# Fitting a nanobody to FosB

How does a binder grip a surface where oily rings and both kinds of charge lie side by side? This site on the metallothiol transferase FosB from Alkalicoccobacillus mixes tyrosines, leucines and a proline with arginines and aspartates, much of it on loops. Every structure and outcome here comes from computation, and none from a binding experiment.

The target sequence: MIQGLGHITFSVTNMARSVRFYQAILGASPTVHGEKTAYFEVAGLWIALNLEDGIPRKDIYDSYTHVAFSVRSQDLTRLRLLLESIDADILPGRNRSVEGEGDSIYFRDPDGHLLEFHTGNITQRKEHYKKTNPSLLTNFND

The starting nanobody: QVQLVESGGGLVQVGGSLRLSCVVSGSIRSLHDVGWYRQAPGKRREMVADIDFKRDTKYAGSVKGRFTISRDNAKKTSYLQMNNVKPEDTGVYYCRLLNKKEYWGQGTQVTVSS

Modelled complex:
């Protein structure tokens, strides 16, 4: 049976550039770092970068597929300033901060992968749906 | 420097279809929020359709069900598919990009004739 999330791999075109980016947003140096591979270990996560040249990348930009990092609400302002300081591609949300969904900062890595800093959690989201759209809920006993 | 260039305008018969394109060029790494607005003679510019980076869409009531906005992020292009057009759809159609700043195209004329 599945034991948990093992790792997430991002395909990158420039290892040094991506290591600098992920080192900044994760607040940690890589624990494995070579020419074609880098690993970060942060908050129980294994984030991997693999160097890949010459592959199509348009689908990265066309997809909503993303990774959200959980952060505390009190850190959002500091994290936005961090993203600005590294000139990240920060995506403006459409005034979507609503009760029960938490707050988010969406941004892209240097190769266009969509990332998110998010303050909400699944328990909070389910409580929100109990009030606004209970048909989305499938089971109480978890 | 950011430029928005609309294309695809022209004459179209009532009930017909037309597809508008907006190509964004210059120092933009990705499209954030994209929209289409229109202005009929003697009228204020009004929102027609809008699509955000999550691909959530909004439409003016007068075009809902007839027009479809879409985007190709890799080509930095947005599209407005106009189906079953009506005389009141006549006007200049403007592409709008809302990234960190707001950018507008110069517009493309759409004329619906009987």

Numbering runs sequentially along each chain, without an antibody scheme. Mutations are always in the binder, and each candidate is built on the baseline, the best design so far. The first baseline has no reliable modelled position on the target.

## CDR1 and CDR2

How does D33W + D50Y + R55A + K58Y compare with the baseline in affinity? Prediction: it falls short. Trading charges in CDR1 and CDR2 for aromatic rings and an alanine still yields no settled placement, so no contacts explain the decline.

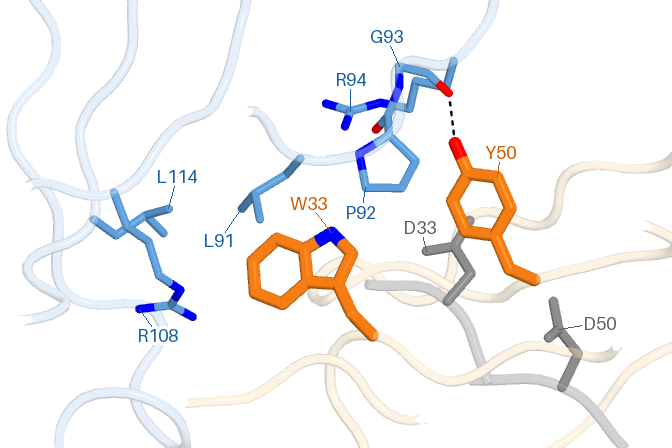
D33W and D50Y near target L91, P92, R94 and R108, with old side chains gray, new ones orange and target residues blue. The close-ups each come from a single predicted structure, whose polar contacts are dashed; the text follows the consensus of the predictions, so the two can differ.

Is D33L a stronger or weaker binder? Prediction: stronger, and it becomes the baseline. The nanobody now takes a defined position, with L33 in CDR1 grazing target R94. So light a touch explains little, and removing a charge that is costly to shield from water may matter more.

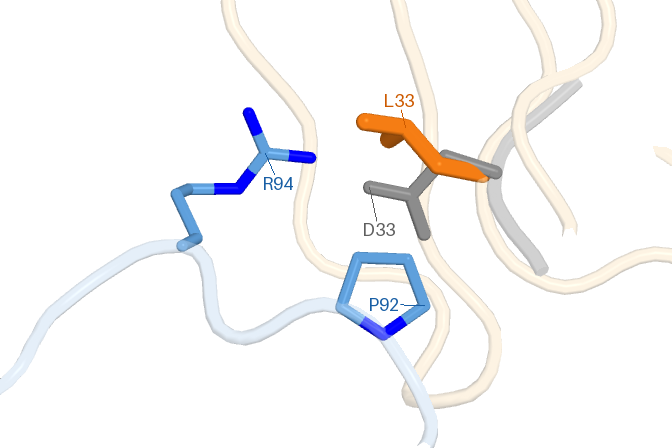
D33L with target P92 and R94.

Does F53K reduce affinity? Prediction: yes, it seems to fall sharply. In CDR2, F53 rests against target Y64, L91, Y106 and L114, whereas the lysine candidate cannot be placed reliably. That aromatic and aliphatic patch probably suits a ring much better than a charged chain.

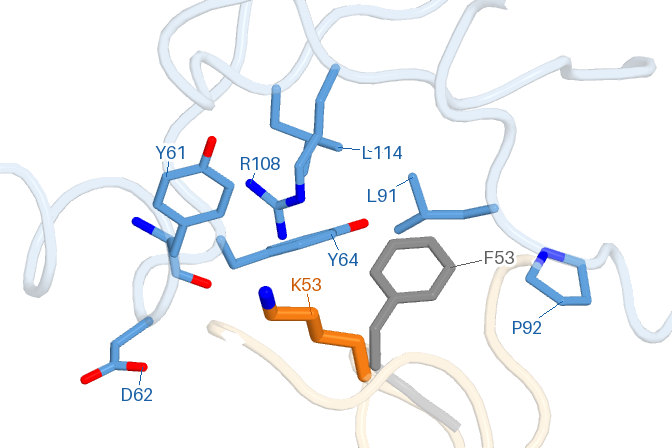
F53K laid onto the baseline's pose, near target Y64, L91 and L114.

What verdict does L33I earn? Prediction: unfavourable; binding goes down. Isoleucine packs against target P92, where leucine only brushes R94, so the contacts do not explain the loss. Branching nearer the backbone may suit this loop less well.

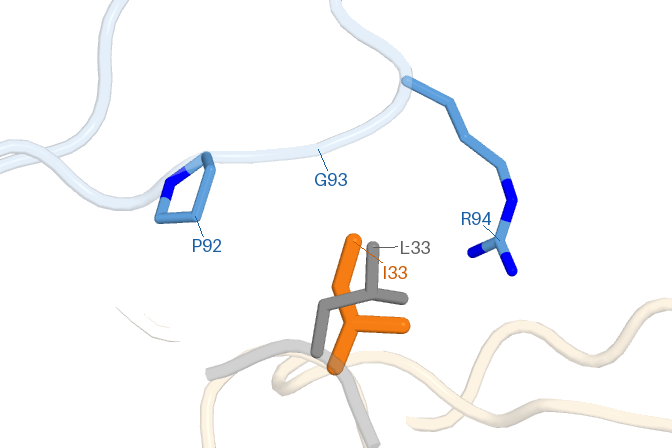
L33I with target P92, G93 and R94.

## CDR1, CDR3 and the target's long loop

How does S30R + H32K + L33D + K100R compare with the baseline? Prediction: it falls far short, with no dependable binding position. In the baseline, S30 lies against target Y61 and H32 against L91 and P92, while K100 in CDR3 forms a salt bridge and a backbone hydrogen bond with target D87. Restoring D33 undoes the earlier gain, and new positive charges may be repelled by target R108, but the effects cannot be separated.

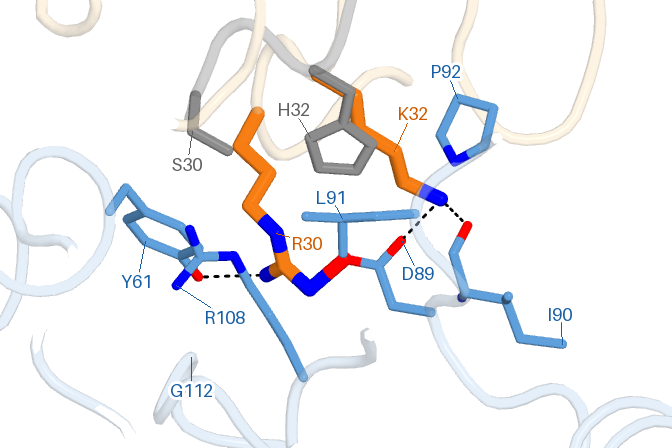
H32K and S30R near target Y61, D89, L91, P92 and R108.

Is L33Y + F53K + K54L + K100H stronger or weaker? Prediction: much weaker, again without a clear placement. F53K is damaging enough alone to account for this. The candidate also replaces K54, which lies along target Y64 and Y106, and gives the position facing target D87 a shorter, mostly neutral histidine.

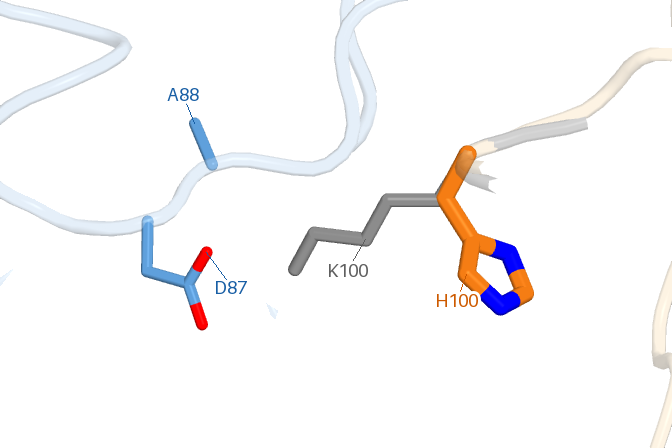
K100H laid onto the baseline's pose, beside target D87 and A88.

Does H32D reduce affinity? Prediction: no, it seems to rise greatly, and this is the new baseline. Aspartate keeps histidine's packing on target L91 and P92 and adds a salt bridge to R108 on a target strand. It also approaches the negatively charged target D89, but the attraction apparently outweighs that repulsion.

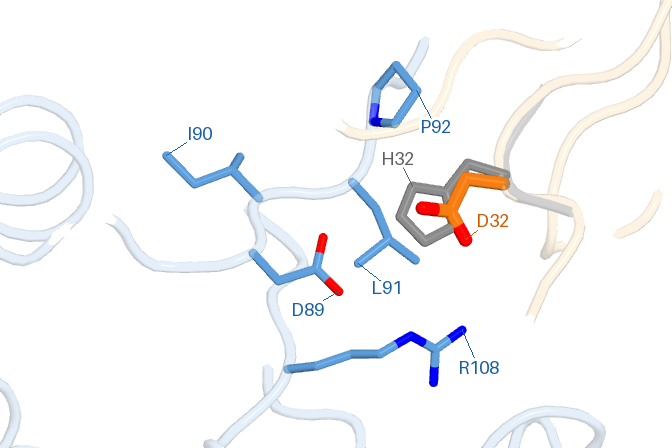
H32D with target D89, L91, P92 and R108.

## CDR2 and its neighbours

What is the verdict on K54N? Prediction: unfavourable; binding drops. Asparagine still touches target Y64 and gains a hydrogen bond to it, but loses Y106. Lysine's long, slender chain lying across both rings seems worth more than the new bond.

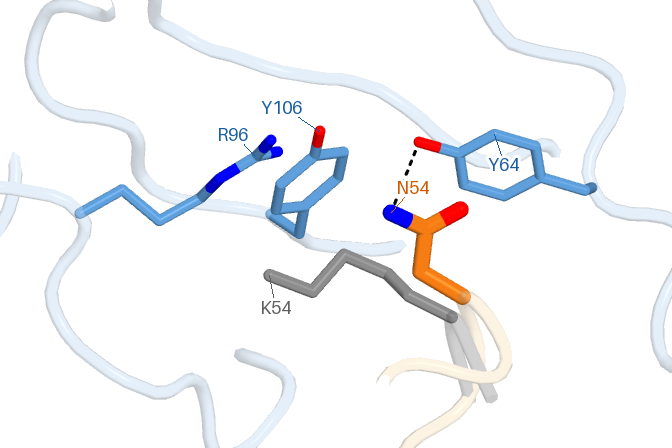
K54N with target Y64, R96 and Y106.

Where does D32E + T57I + L98K + N99Q stand against the baseline? Prediction: far below it. E32 keeps the bridge to target R108 but loses L91, and I57 gives up a faint contact with target R94. In CDR3, K98 puts a charge where leucine packs on target P92, which Q99 now skims.

Elsewhere, binder D52 gains packing on target G93 and K54 a hydrogen bond to the R94 backbone, while binder D56 and N73 lose hydrogen bonds to target R94 and D62. The interface appears to shift, and no single mutation can be blamed.

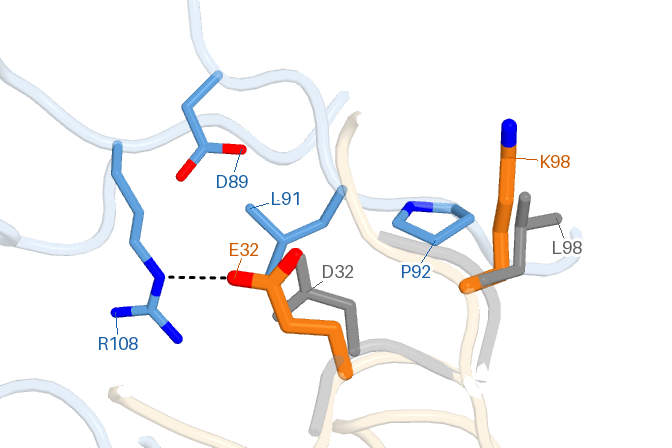
D32E and L98K with target D89, L91, P92 and R108.

Does R29F + D32H + K54W + L98W bind more strongly or more weakly? Prediction: far more weakly, and its position becomes uncertain. Reverting to H32 removes the charge paired with target R108, and F29 cannot make R29's side-chain hydrogen bond to target Y61. The bulky tryptophans may also fit poorly against the target's tyrosines and P92.

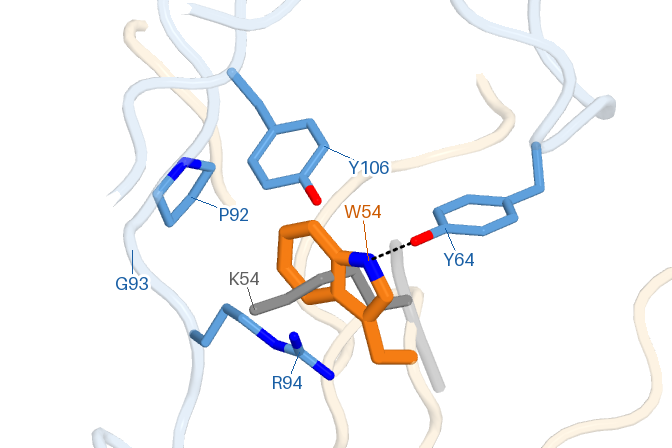
K54W near target Y64, P92, R94 and Y106.

Does V34I + D56E + T57I + K58E reduce affinity? Prediction: no, it seems to increase, and all these mutations join the baseline. Where K58 merely grazes target R94, E58 packs against it and forms salt bridges with R94 and R96. E56 retains the backbone hydrogen bond to R94, I57 still touches it lightly, and I34 makes no lasting contact. Framework N73 loses its hydrogen bond to target D62.

Reversing a charge beside the arginines is the likeliest source of the gain, although K58E is never tested alone.

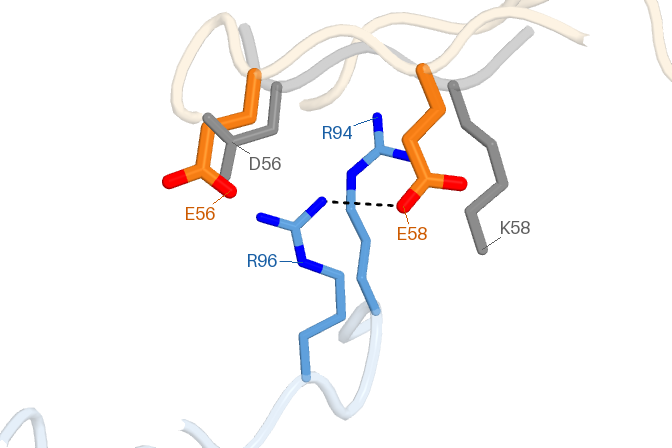
K58E and D56E with target R94 and R96.

What verdict goes to I51Q + F53M + E56Y + I57D? Prediction: very unfavourable, with no trustworthy placement. Methionine is nonpolar but lacks the flat face that F53 offers the target's tyrosines and leucines. The other mutations alter CDR2 positions bordering target R94, so methionine's share of the loss is unknown.

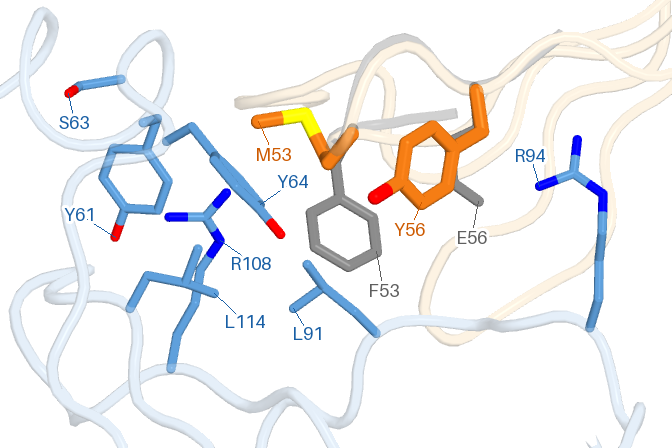
F53M and E56Y near target Y64, L91, R94 and L114.

How does S30Q + D32G + I51P + D52G measure up to the baseline? Prediction: it falls well short and finds no settled position. The glycines remove the carboxylates through which D32 pairs with target R108 and D52 with R94. S30 and I51 touch the target only lightly, though a proline could distort CDR2.

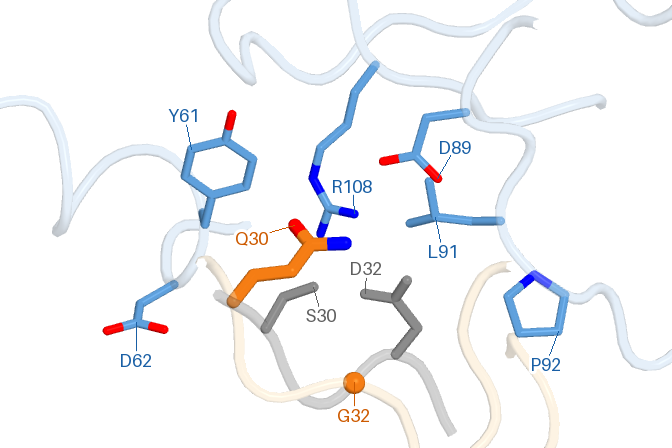
D32G and S30Q laid onto the baseline's pose, near target Y61, D89 and R108.

## Around the target's tyrosines

Is R29K a stronger or weaker binder? Prediction: neither, about on par, so R29 stays. Lysine keeps the packing against Y61 in the target's helix but loses the hydrogen bond, which suggests that this bond adds little.

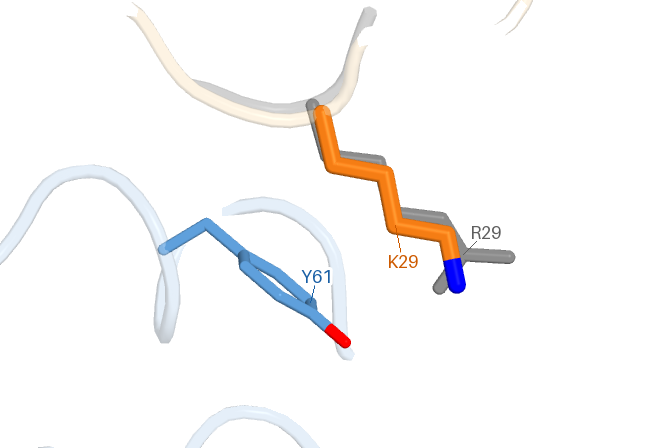
R29K with target Y61.

Does F53T lower affinity? Prediction: yes, it seems to drop steeply, and the binder has no clear position. Small, polar threonine probably cannot cover target Y64, L91, Y106 and L114 as the ring does. Since threonine is neutral, avoiding a charge here is apparently not enough.

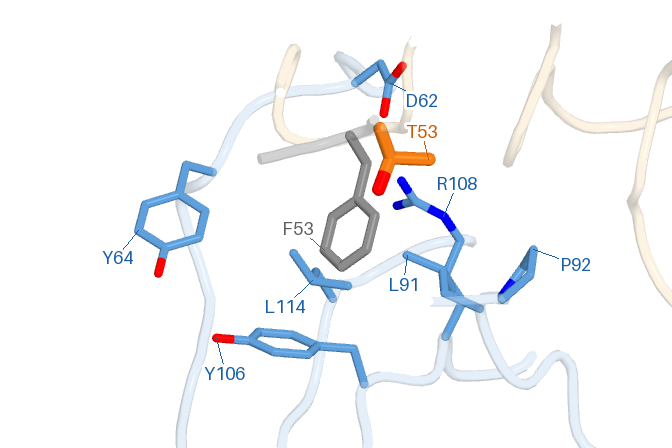
F53T near target Y64, L91, Y106 and L114.

What is the verdict on S30D? Prediction: strongly unfavourable. Serine only skims target Y61 and R108, whereas aspartate packs on Y61 and bridges to R108, close to target D89. Binder D32 loses its own bridge to R108 and moves away from D89. Framework K76 loses its salt bridge to target D62, although N73 regains its hydrogen bond there. The new carboxylate seems to compete with D32 and displace a better arrangement.

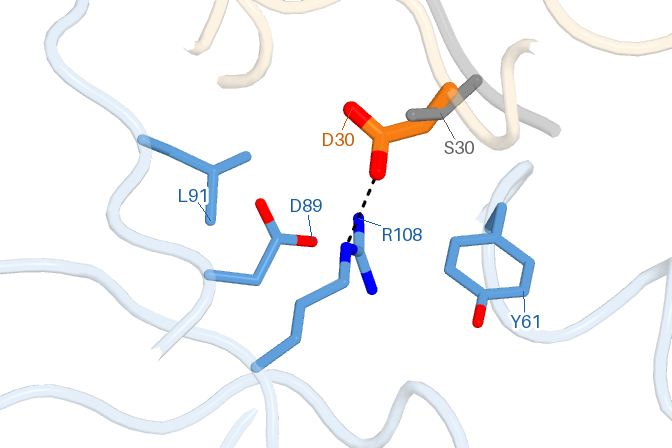
S30D with target Y61, D89, L91 and R108.

How does R29Q + D32I + F53D + I57L compare with the baseline? Prediction: it falls far short, with no reliable placement. It removes the charge facing target R108 and puts a charge on the nonpolar patch around target L91, either of which could be costly. The changes beside target Y61 and R94 cannot be judged separately.

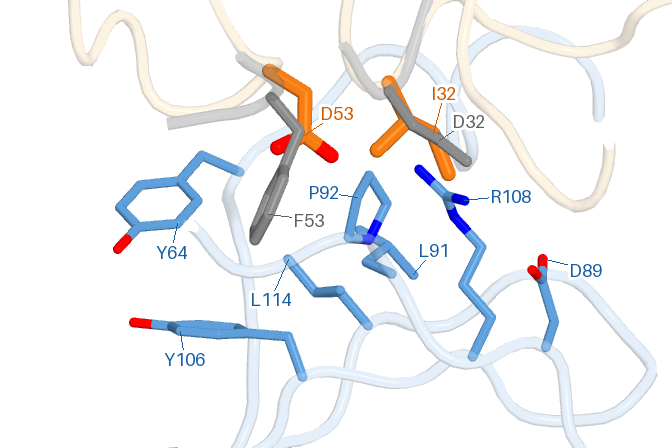
F53D and D32I laid onto the baseline's pose, near target Y64, L91, Y106 and R108.

## The whole interface

The best design carries H32D + D33L + V34I + D56E + T57I + K58E. It is predicted to bind far better than the start, with moderate confidence in the modelled interface.

Its sequence: QVQLVESGGGLVQVGGSLRLSCVVSGSIRSLDLIGWYRQAPGKRREMVADIDFKREIEYAGSVKGRFTISRDNAKKTSYLQMNNVKPEDTGVYYCRLLNKKEYWGQGTQVTVSS

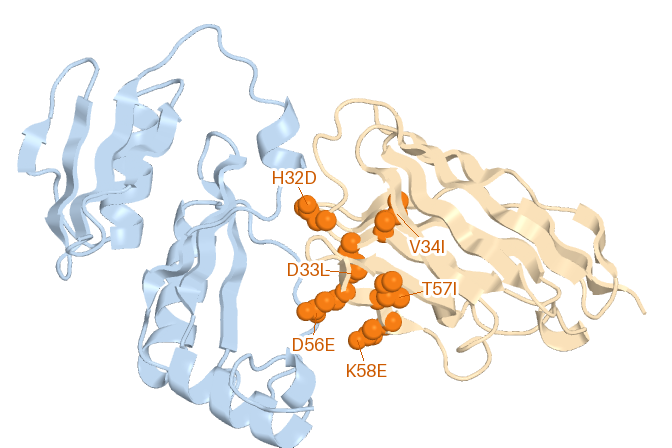
The final complex, with the target pale blue, the binder pale orange and side chains that differ from the start as orange spheres.

What does this target want? The predictions favor an aromatic ring at binder position 53 against target Y64, L91, Y106 and L114, with the long chain of K54 alongside. They favor aspartate at 32 for target R108, and leucine at 33, which in the final model joins L98 on target P92.

Acidic side chains suit the target's R94 and R96: binder D50, D52 and E58 all pair with R94, and E58 also reaches R96. Binder lysines K76 and K100 meet target D62 and D87, although these pairs are never tested alone. Either arginine or lysine at 29 serves against target Y61.

The predictions argue against a small or charged residue at 53, asparagine at 54, aspartate or isoleucine at 33, and a competing acid at 30. A new salt bridge or hydrogen bond can cost more than it brings when existing contacts are lost with it.